Client: The target is threonylcarbamoyl-AMP synthase from Pseudomonadota.

Target sequence: MTGRGTRRRALRPRAAAAVIRSGGVVAYPTEAVYGLGCAPCNRTAVQRLLRIKGRAQAKGLILVAADPAQLTPFLAPVDPALQDRALATWPGPVTWLWPAAPHTPRWLTGDHDTLAVRVTDHPLAAALCRHAGTALVSTSANRSDAPPCRHAQAVDDTLGHGLDLILAGDTGGRDRPSEIRDLGSGRVLRPGG

Starting minibinder: MKFDYGYYIRNNPSVRRQFKQIFREEFKSEGDLSKKEFLKRYKKKYGKYAEILWEIYKEVKKE

Folding the sequences together gives this model.
């Protein structure tokens, strides 16, 4: 392995997906900023992602998916009206706090009874989820107390030694990360842009 | 876009694989549940979908 350099970067989501399936931690572009991702059911990968980010497990993580089927194992069934509330915003930049399934790993929910989930309209993020065959953990690609990264070089400069691969590409052009809303109440917990 | 929870559990191979992985981890140190015990434990949380999940549970326990 070379240190900084082109071998840590890929342009094709298939390559990044293979790293994810192998338990790696990957950076990838999203609607506004670069995110960090890994396989949600791989505890070692998630714990490593949390260490790279400097994030407490108690805070929970977002799952990003290419389609709602990928989220199904992690979500409790809810009334159709609530399903429609979320589906009306997807694919899109809205993250919903959805009641977690009883079996959803605690390393995803943290101390919460809900799981933050989104079906993304970002083409590279969606392709990555499709090729990986699973929803992905997603958090911004920066240390918890640092500003987010908007291009691959910034990610490489700040986190590159900790990552297995950077999927390089343009972010989606939004100014701010996704809106976060509670599914049951509809309340906005974090406005988006 | 449509979210059909039961359809995905019955028919989507990736969803079924993920449930199997979850069940392997959760039940690896627990004795086998009968169908009645499984449904009693999970009907409240999964409702009508508990029967579909029972079939996945059986597949995991036969491995």
């Amino acid at each position: 392995m070379t240190g900084r350099g082109t071998r840590r970067r890929a342009l094709r989501p298939r390559a990044a997906a293979a790293v994810i399936r192998s338990g790696g931690v990957v950076a990838y572009p999203t609607e506004a900023v670069y995110g960090l991702g890994c396989a949600p059911c791989n505890r070692t990968a998630v714990q490593r992602l949390l260490r790279i980010k400097g994030r407490a497990q108690a805070k929970g993580l977002i799952l990003v998916a290419a389609d709602p089927a990928q989220l199904t194992p992690f979500l409790a069934p809810v009334d159709p009206a609530l399903q429609d509330r979320a589906l009306a915003t997807w694919p899109g930049p809205v993250t919903w706090l959805w009641p977690a399934a009883p079996h959803t790993p605690r390393w995803l929910t943290g101390d919460h009874d809900t799981l933050a989930v989104r079906v993304t309209d970002h083409p590279l993020a969606a392709a990555l989820c499709r090729h990986a065959g699973t929803a992905l953990v997603s958090t911004s690609a920066n240390r918890s107390d640092a500003p987010p990264c908007r291009h691959a070089q910034a990610v490489d400069d700040t986190l590159g030694h900790g990552l297995d691969l950077i999927l390089a590409g343009d972010t989606g052009g939004r100014d701010r990360p996704s809106e976060i809303r509670d599914l049951g109440s509809g309340r906005v917990l974090r406005p988006g842009g | 876009m449509k979210f059909d929870y039961g359809y995905y559990i019955r028919n989507n191979p990736s969803v079924r694989r993920q449930f199997k992985q979850i069940f392997r981890e959760e039940f690896k140190s627990e004795g086998d549940l009968s169908k009645k015990e499984f449904l009693k434990r999970y009907k409240k949380k999964y409702g009508k979908y508990a029967e579909i999940l029972w079939e996945i549970y059986k597949e995991v326990k036969k491995e």

Consultant: Every structure and outcome here is a computational prediction, with no experimental check behind it.

Client: True or false: N12D in the binder strengthens binding.

Consultant: False; predicted binding is essentially unchanged. Asn12 sits in a loop and only grazes the target's Ala69, as does the similarly sized Asp. The backbone of binder Phe3 gains a hydrogen bond to the target's Gln83, without clear benefit. The starting sequence remains the working design.

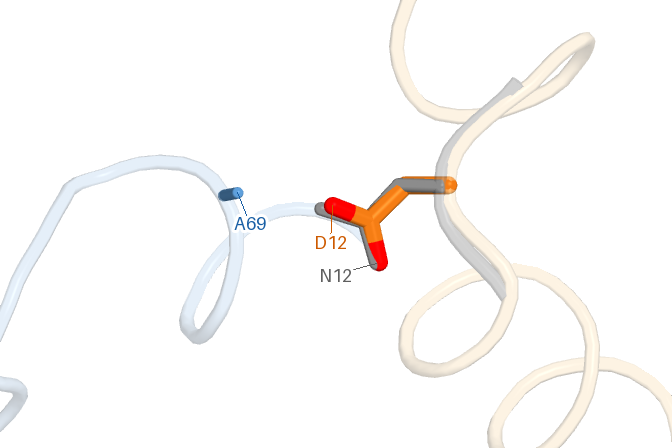
N12D beside the target's Ala69, with the old side chain gray, the new one orange and target residues blue. Dashes in these pictures mark polar contacts in a single prediction; the text follows the consensus of the predictions, so the two can differ.

Client: Quick sanity check on Y49I: gain, loss, or wash?

Consultant: A large predicted loss. Tyr49, in the binder's fourth helix, rests against the target's Pro77, and the Ile variant has no reliable placement. Aromatic rings stack well on proline, and a shorter, branched side chain probably cannot supply that flat face.

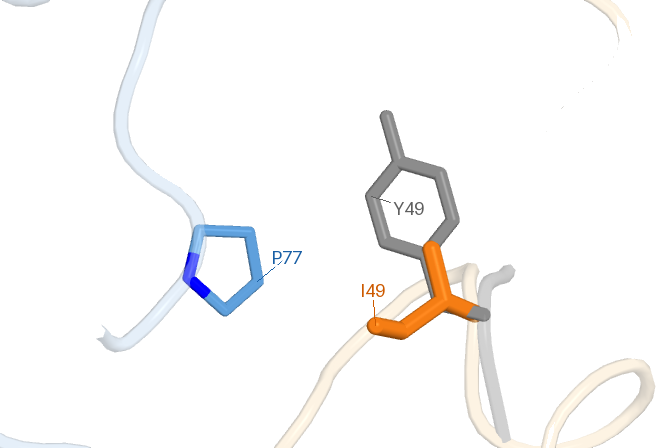
Y49I overlaid on the earlier pose, with the target's Pro77.

Client: Is the effect of F3V on affinity positive, negative, or null?

Consultant: Strongly negative, in the prediction. From a loop near the binder's N-terminus, Phe3 nestles among the target's Pro68, Thr72, Gln83, Leu87 and Trp98. With Val, the binding mode becomes uncertain, perhaps because it is too small to span this largely hydrophobic patch.

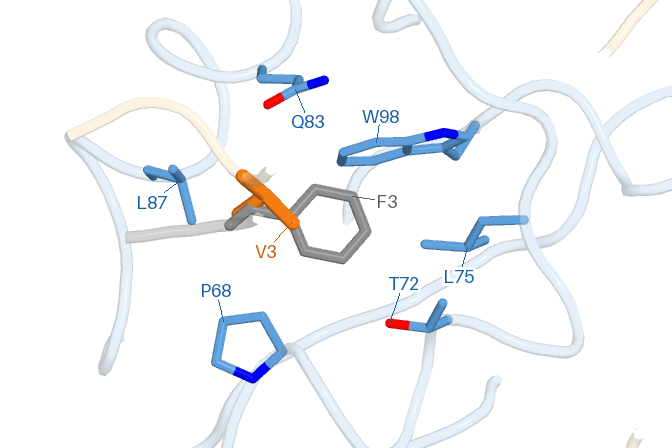
F3V overlaid on the earlier pose, near the target's Pro68, Leu87 and Trp98.

Client: True or false: F19M tightens binding.

Consultant: False; modelled binding gets much weaker. Phe19, in the binder's second helix, lies against the target's Pro73, while the Met variant cannot be placed with confidence. Met is hydrophobic too, so the rigid ring may be what matters.

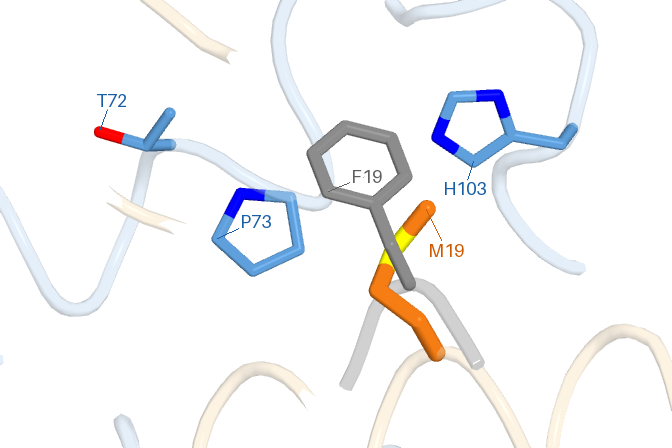
F19M with the target's Thr72, Pro73 and His103.

Client: And F3A: gain, loss, or wash?

Consultant: A predicted loss, again without a dependable pose. Ala leaves only a methyl group where the ring met the target's Leu87 and Trp98, presumably leaving that patch unfilled. The working design keeps Phe3.

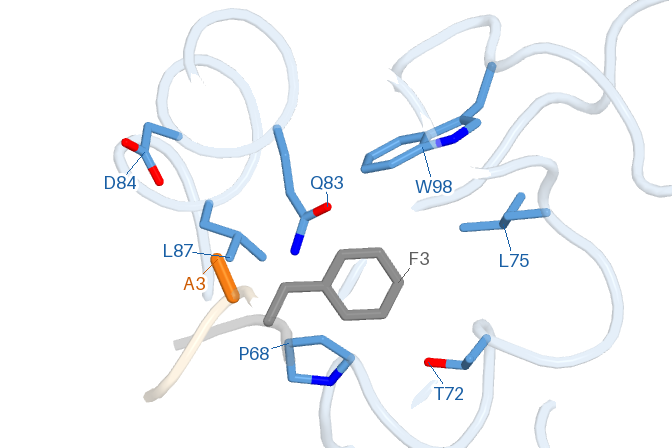
F3A near the target's Pro68, Gln83, Leu87 and Trp98.

Client: Is the effect of E26A positive, negative, or null?

Consultant: Positive; predicted affinity improves. Glu26, in the binder's second helix, touches the target's His103 and hydrogen-bonds to it. Ala keeps the contact but gives up the bond. Meanwhile, binder Ile22 gains the target's Cys41 and Phe74, the Phe3 backbone bonds to Gln83, and binder Tyr8 loses Pro68. A small, helix-friendly residue may let this helix settle more snugly. E26A joins the working design.

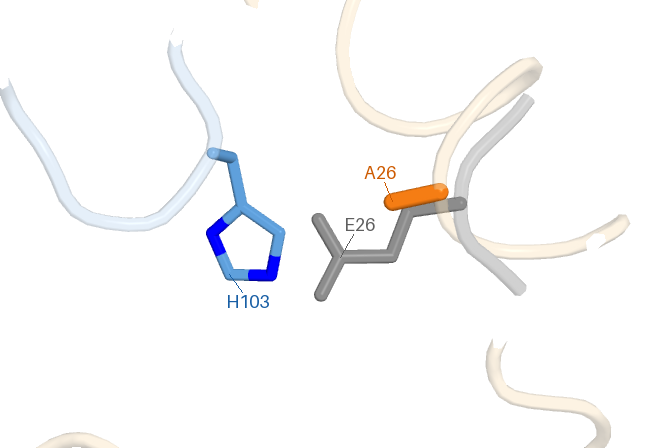
E26A beside the target's His103.

Client: True or false: adding I22L strengthens binding.

Consultant: True, and the predicted improvement is large. Ile22, also in the second helix, touches the target's Cys41, Pro73, Phe74 and His103. Leu trades His103 for Pro105 and keeps the rest. Binder Gln18 also picks up Phe74, although hydrogen bonds from binder Phe3 to Gln83 and binder Ser14 to Gly133 disappear. Leu branches farther from the backbone and favors helices, which plausibly improves the fit in this nonpolar hollow. The working design now carries E26A/I22L.

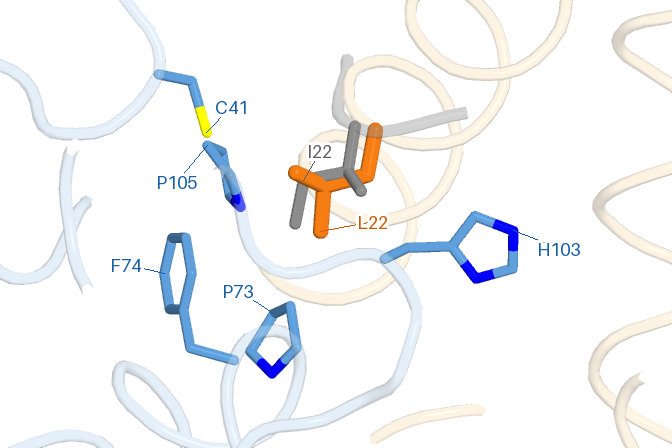
I22L among the target's Cys41, Pro73, Phe74, His103 and Pro105.

Client: Quick check on F3L: gain, loss, or wash?

Consultant: A heavy loss in the model, with no trustworthy binding mode. Leu is bulkier than Val or Ala, yet apparently still cannot replace the broad ring between the target's Pro68, Leu87 and Trp98.

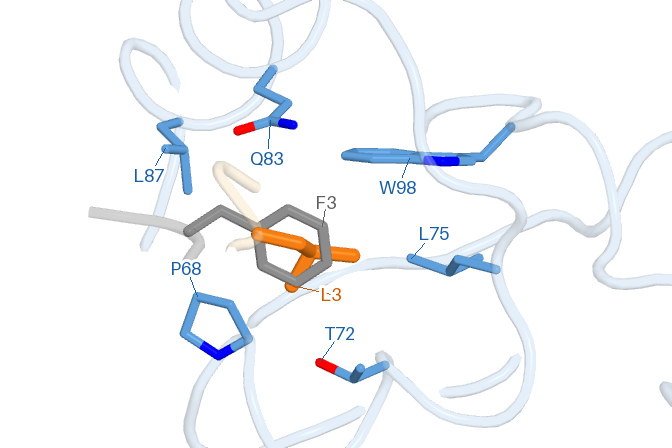
F3L overlaid on the earlier pose, near the target's Pro68, Leu87 and Trp98.

Client: Is S14D positive, negative, or null for affinity?

Consultant: Null, as predicted. Ser14, in the binder's second helix, only brushes the target's Gly133, and Asp sits more firmly against it. Elsewhere, binder Phe19 and Leu22 gain the target's His103, while binder Tyr46 loses its hydrogen bond to that residue. The shifts seem to cancel, and Ser14 stays.

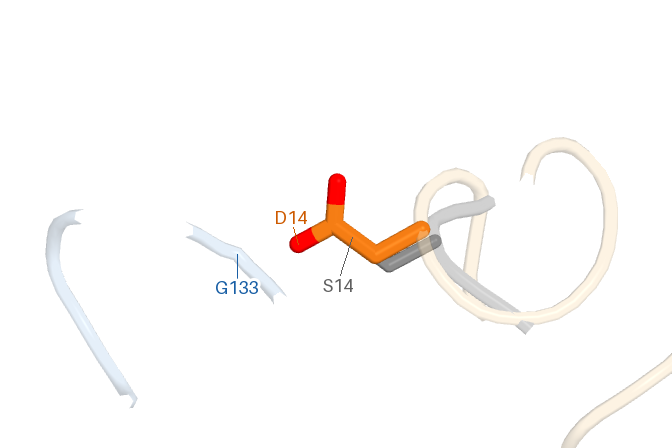
S14D beside the target's Gly133.

Client: True or false: F3H improves binding.

Consultant: False; binding is expected to be far weaker, and the pose is unresolved. His offers a ring, but a smaller, more polar one than Phe, likely a poor match for the target's Leu87 and Trp98.

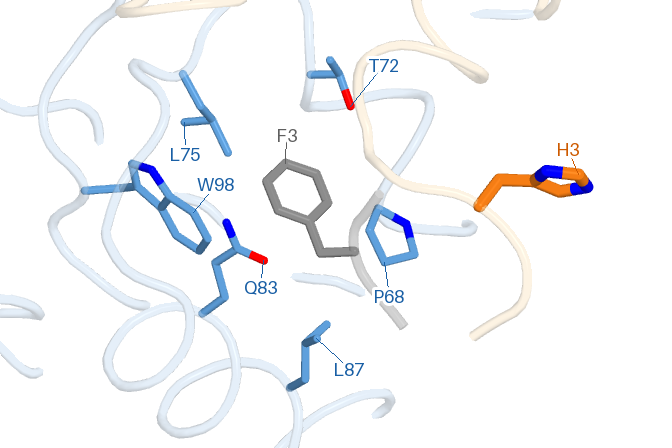
F3H overlaid on the earlier pose, near the target's Pro68, Leu87 and Trp98.

Client: What about Y5F: gain, loss, or wash?

Consultant: A predicted wash. Tyr5, in the binder's first helix, contacts the target's Thr72 and Pro77 and hydrogen-bonds to the Leu75 backbone. Phe drops that bond, keeps the other contacts and adds packing against Leu75, Ala76 and Trp98. Farther away, binder Tyr46 loses its hold on the target's His103. The extra nonpolar contact may offset the losses. Tyr5 stays.

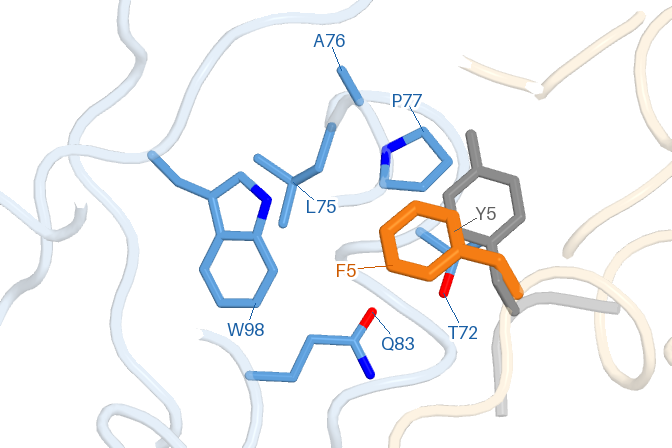
Y5F with the target's Thr72, Leu75, Ala76, Pro77 and Trp98.

Client: Is the effect of V15L positive, negative, or null?

Consultant: Sharply negative for modelled affinity. Val15, in the binder's second helix, fits against the target's Ala69 and Thr72, whereas the Leu variant finds no convincing position. The longer side chain probably crowds a spot where the helices approach closely.

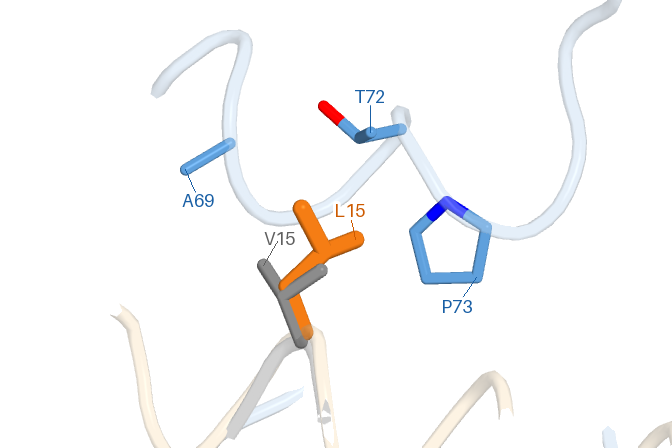
V15L overlaid on the earlier pose, with the target's Ala69, Thr72 and Pro73.

Client: True or false: N12L strengthens binding.

Consultant: False; predicted binding falls steeply, and the placement is uncertain. Asn12's faint contact with the target's Ala69 doesn't explain this. Since Asp is tolerated, a short polar side chain may help shape the binder's loop.

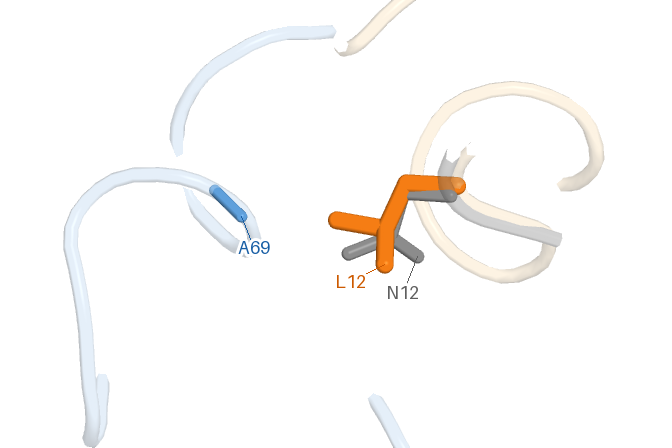
N12L overlaid on the earlier pose, beside the target's Ala69.

Client: Sanity check on M1V: gain, loss, or wash?

Consultant: A computed loss. Met1, at the binder's tip, extends across the target's Pro68, Leu87, Trp90 and Pro91. Val keeps only Pro68, suggesting that this hydrophobic surface needs a long side chain.

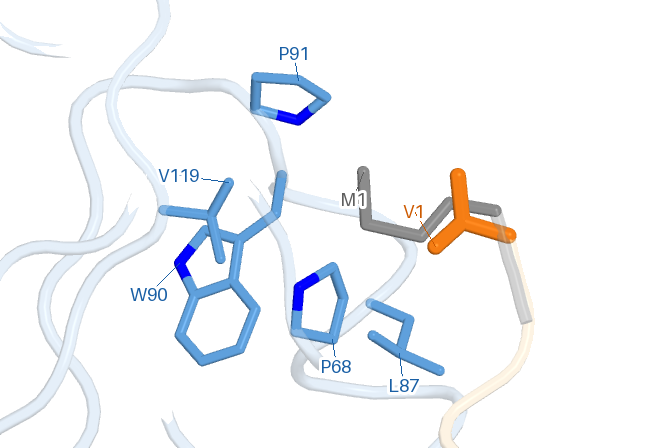
M1V with the target's Pro68, Leu87, Trp90, Pro91 and Val119.

Client: Is F23S positive, negative, or null for affinity?

Consultant: Negative, by a wide predicted margin. Phe23, in the binder's second helix, leans on the target's His103, and the Ser variant lacks a reliable pose. Small, polar Ser cannot reproduce that ring contact and may also loosen the binder's own core.

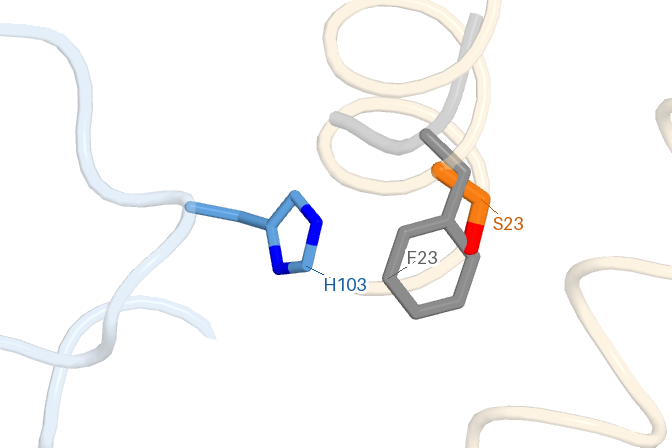
F23S overlaid on the earlier pose, beside the target's His103.

Client: Which design is best overall?

Consultant: The E26A/I22L variant, predicted to bind far better than the start, with a confidently modelled interface.

Final sequence: MKFDYGYYIRNNPSVRRQFKQLFREAFKSEGDLSKKEFLKRYKKKYGKYAEILWEIYKEVKKE

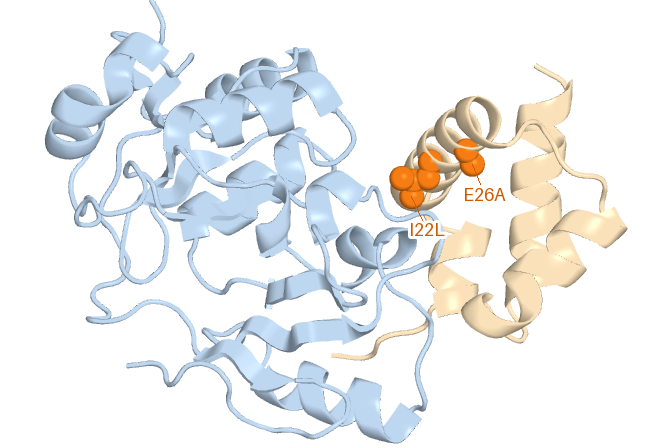
The final complex, with the target pale blue, the binder pale orange and the swapped side chains as orange spheres.

Client: What does this target want from a binder?

Consultant: The predictions favor hydrophobic side chains of the matching shape. Binder Phe3 and the long Met1 cover the target's patch around Pro68, Leu87, Trp90 and Trp98. Compact Val15 suits the target's Ala69 and Thr72, and Leu22 suits its hollow of Cys41, Pro73, Phe74 and Pro105.

Binder rings are favored against the target's rings: Phe19 on Pro73, Phe23 on His103, and Tyr49 with either Tyr5 or Phe5 on Pro77. Binder Tyr42 and Tyr46 also contact the target's Pro102 and His103, though no swap tests them. Binder position 26 does better with Ala than Glu, despite the lost hydrogen bond, and positions 12 and 14 tolerate Asp.

The predictions argue against replacing the rings at binder positions 3, 19, 23 and 49 with smaller or nonaromatic side chains, shortening Met1, enlarging Val15, or putting a greasy residue at position 12.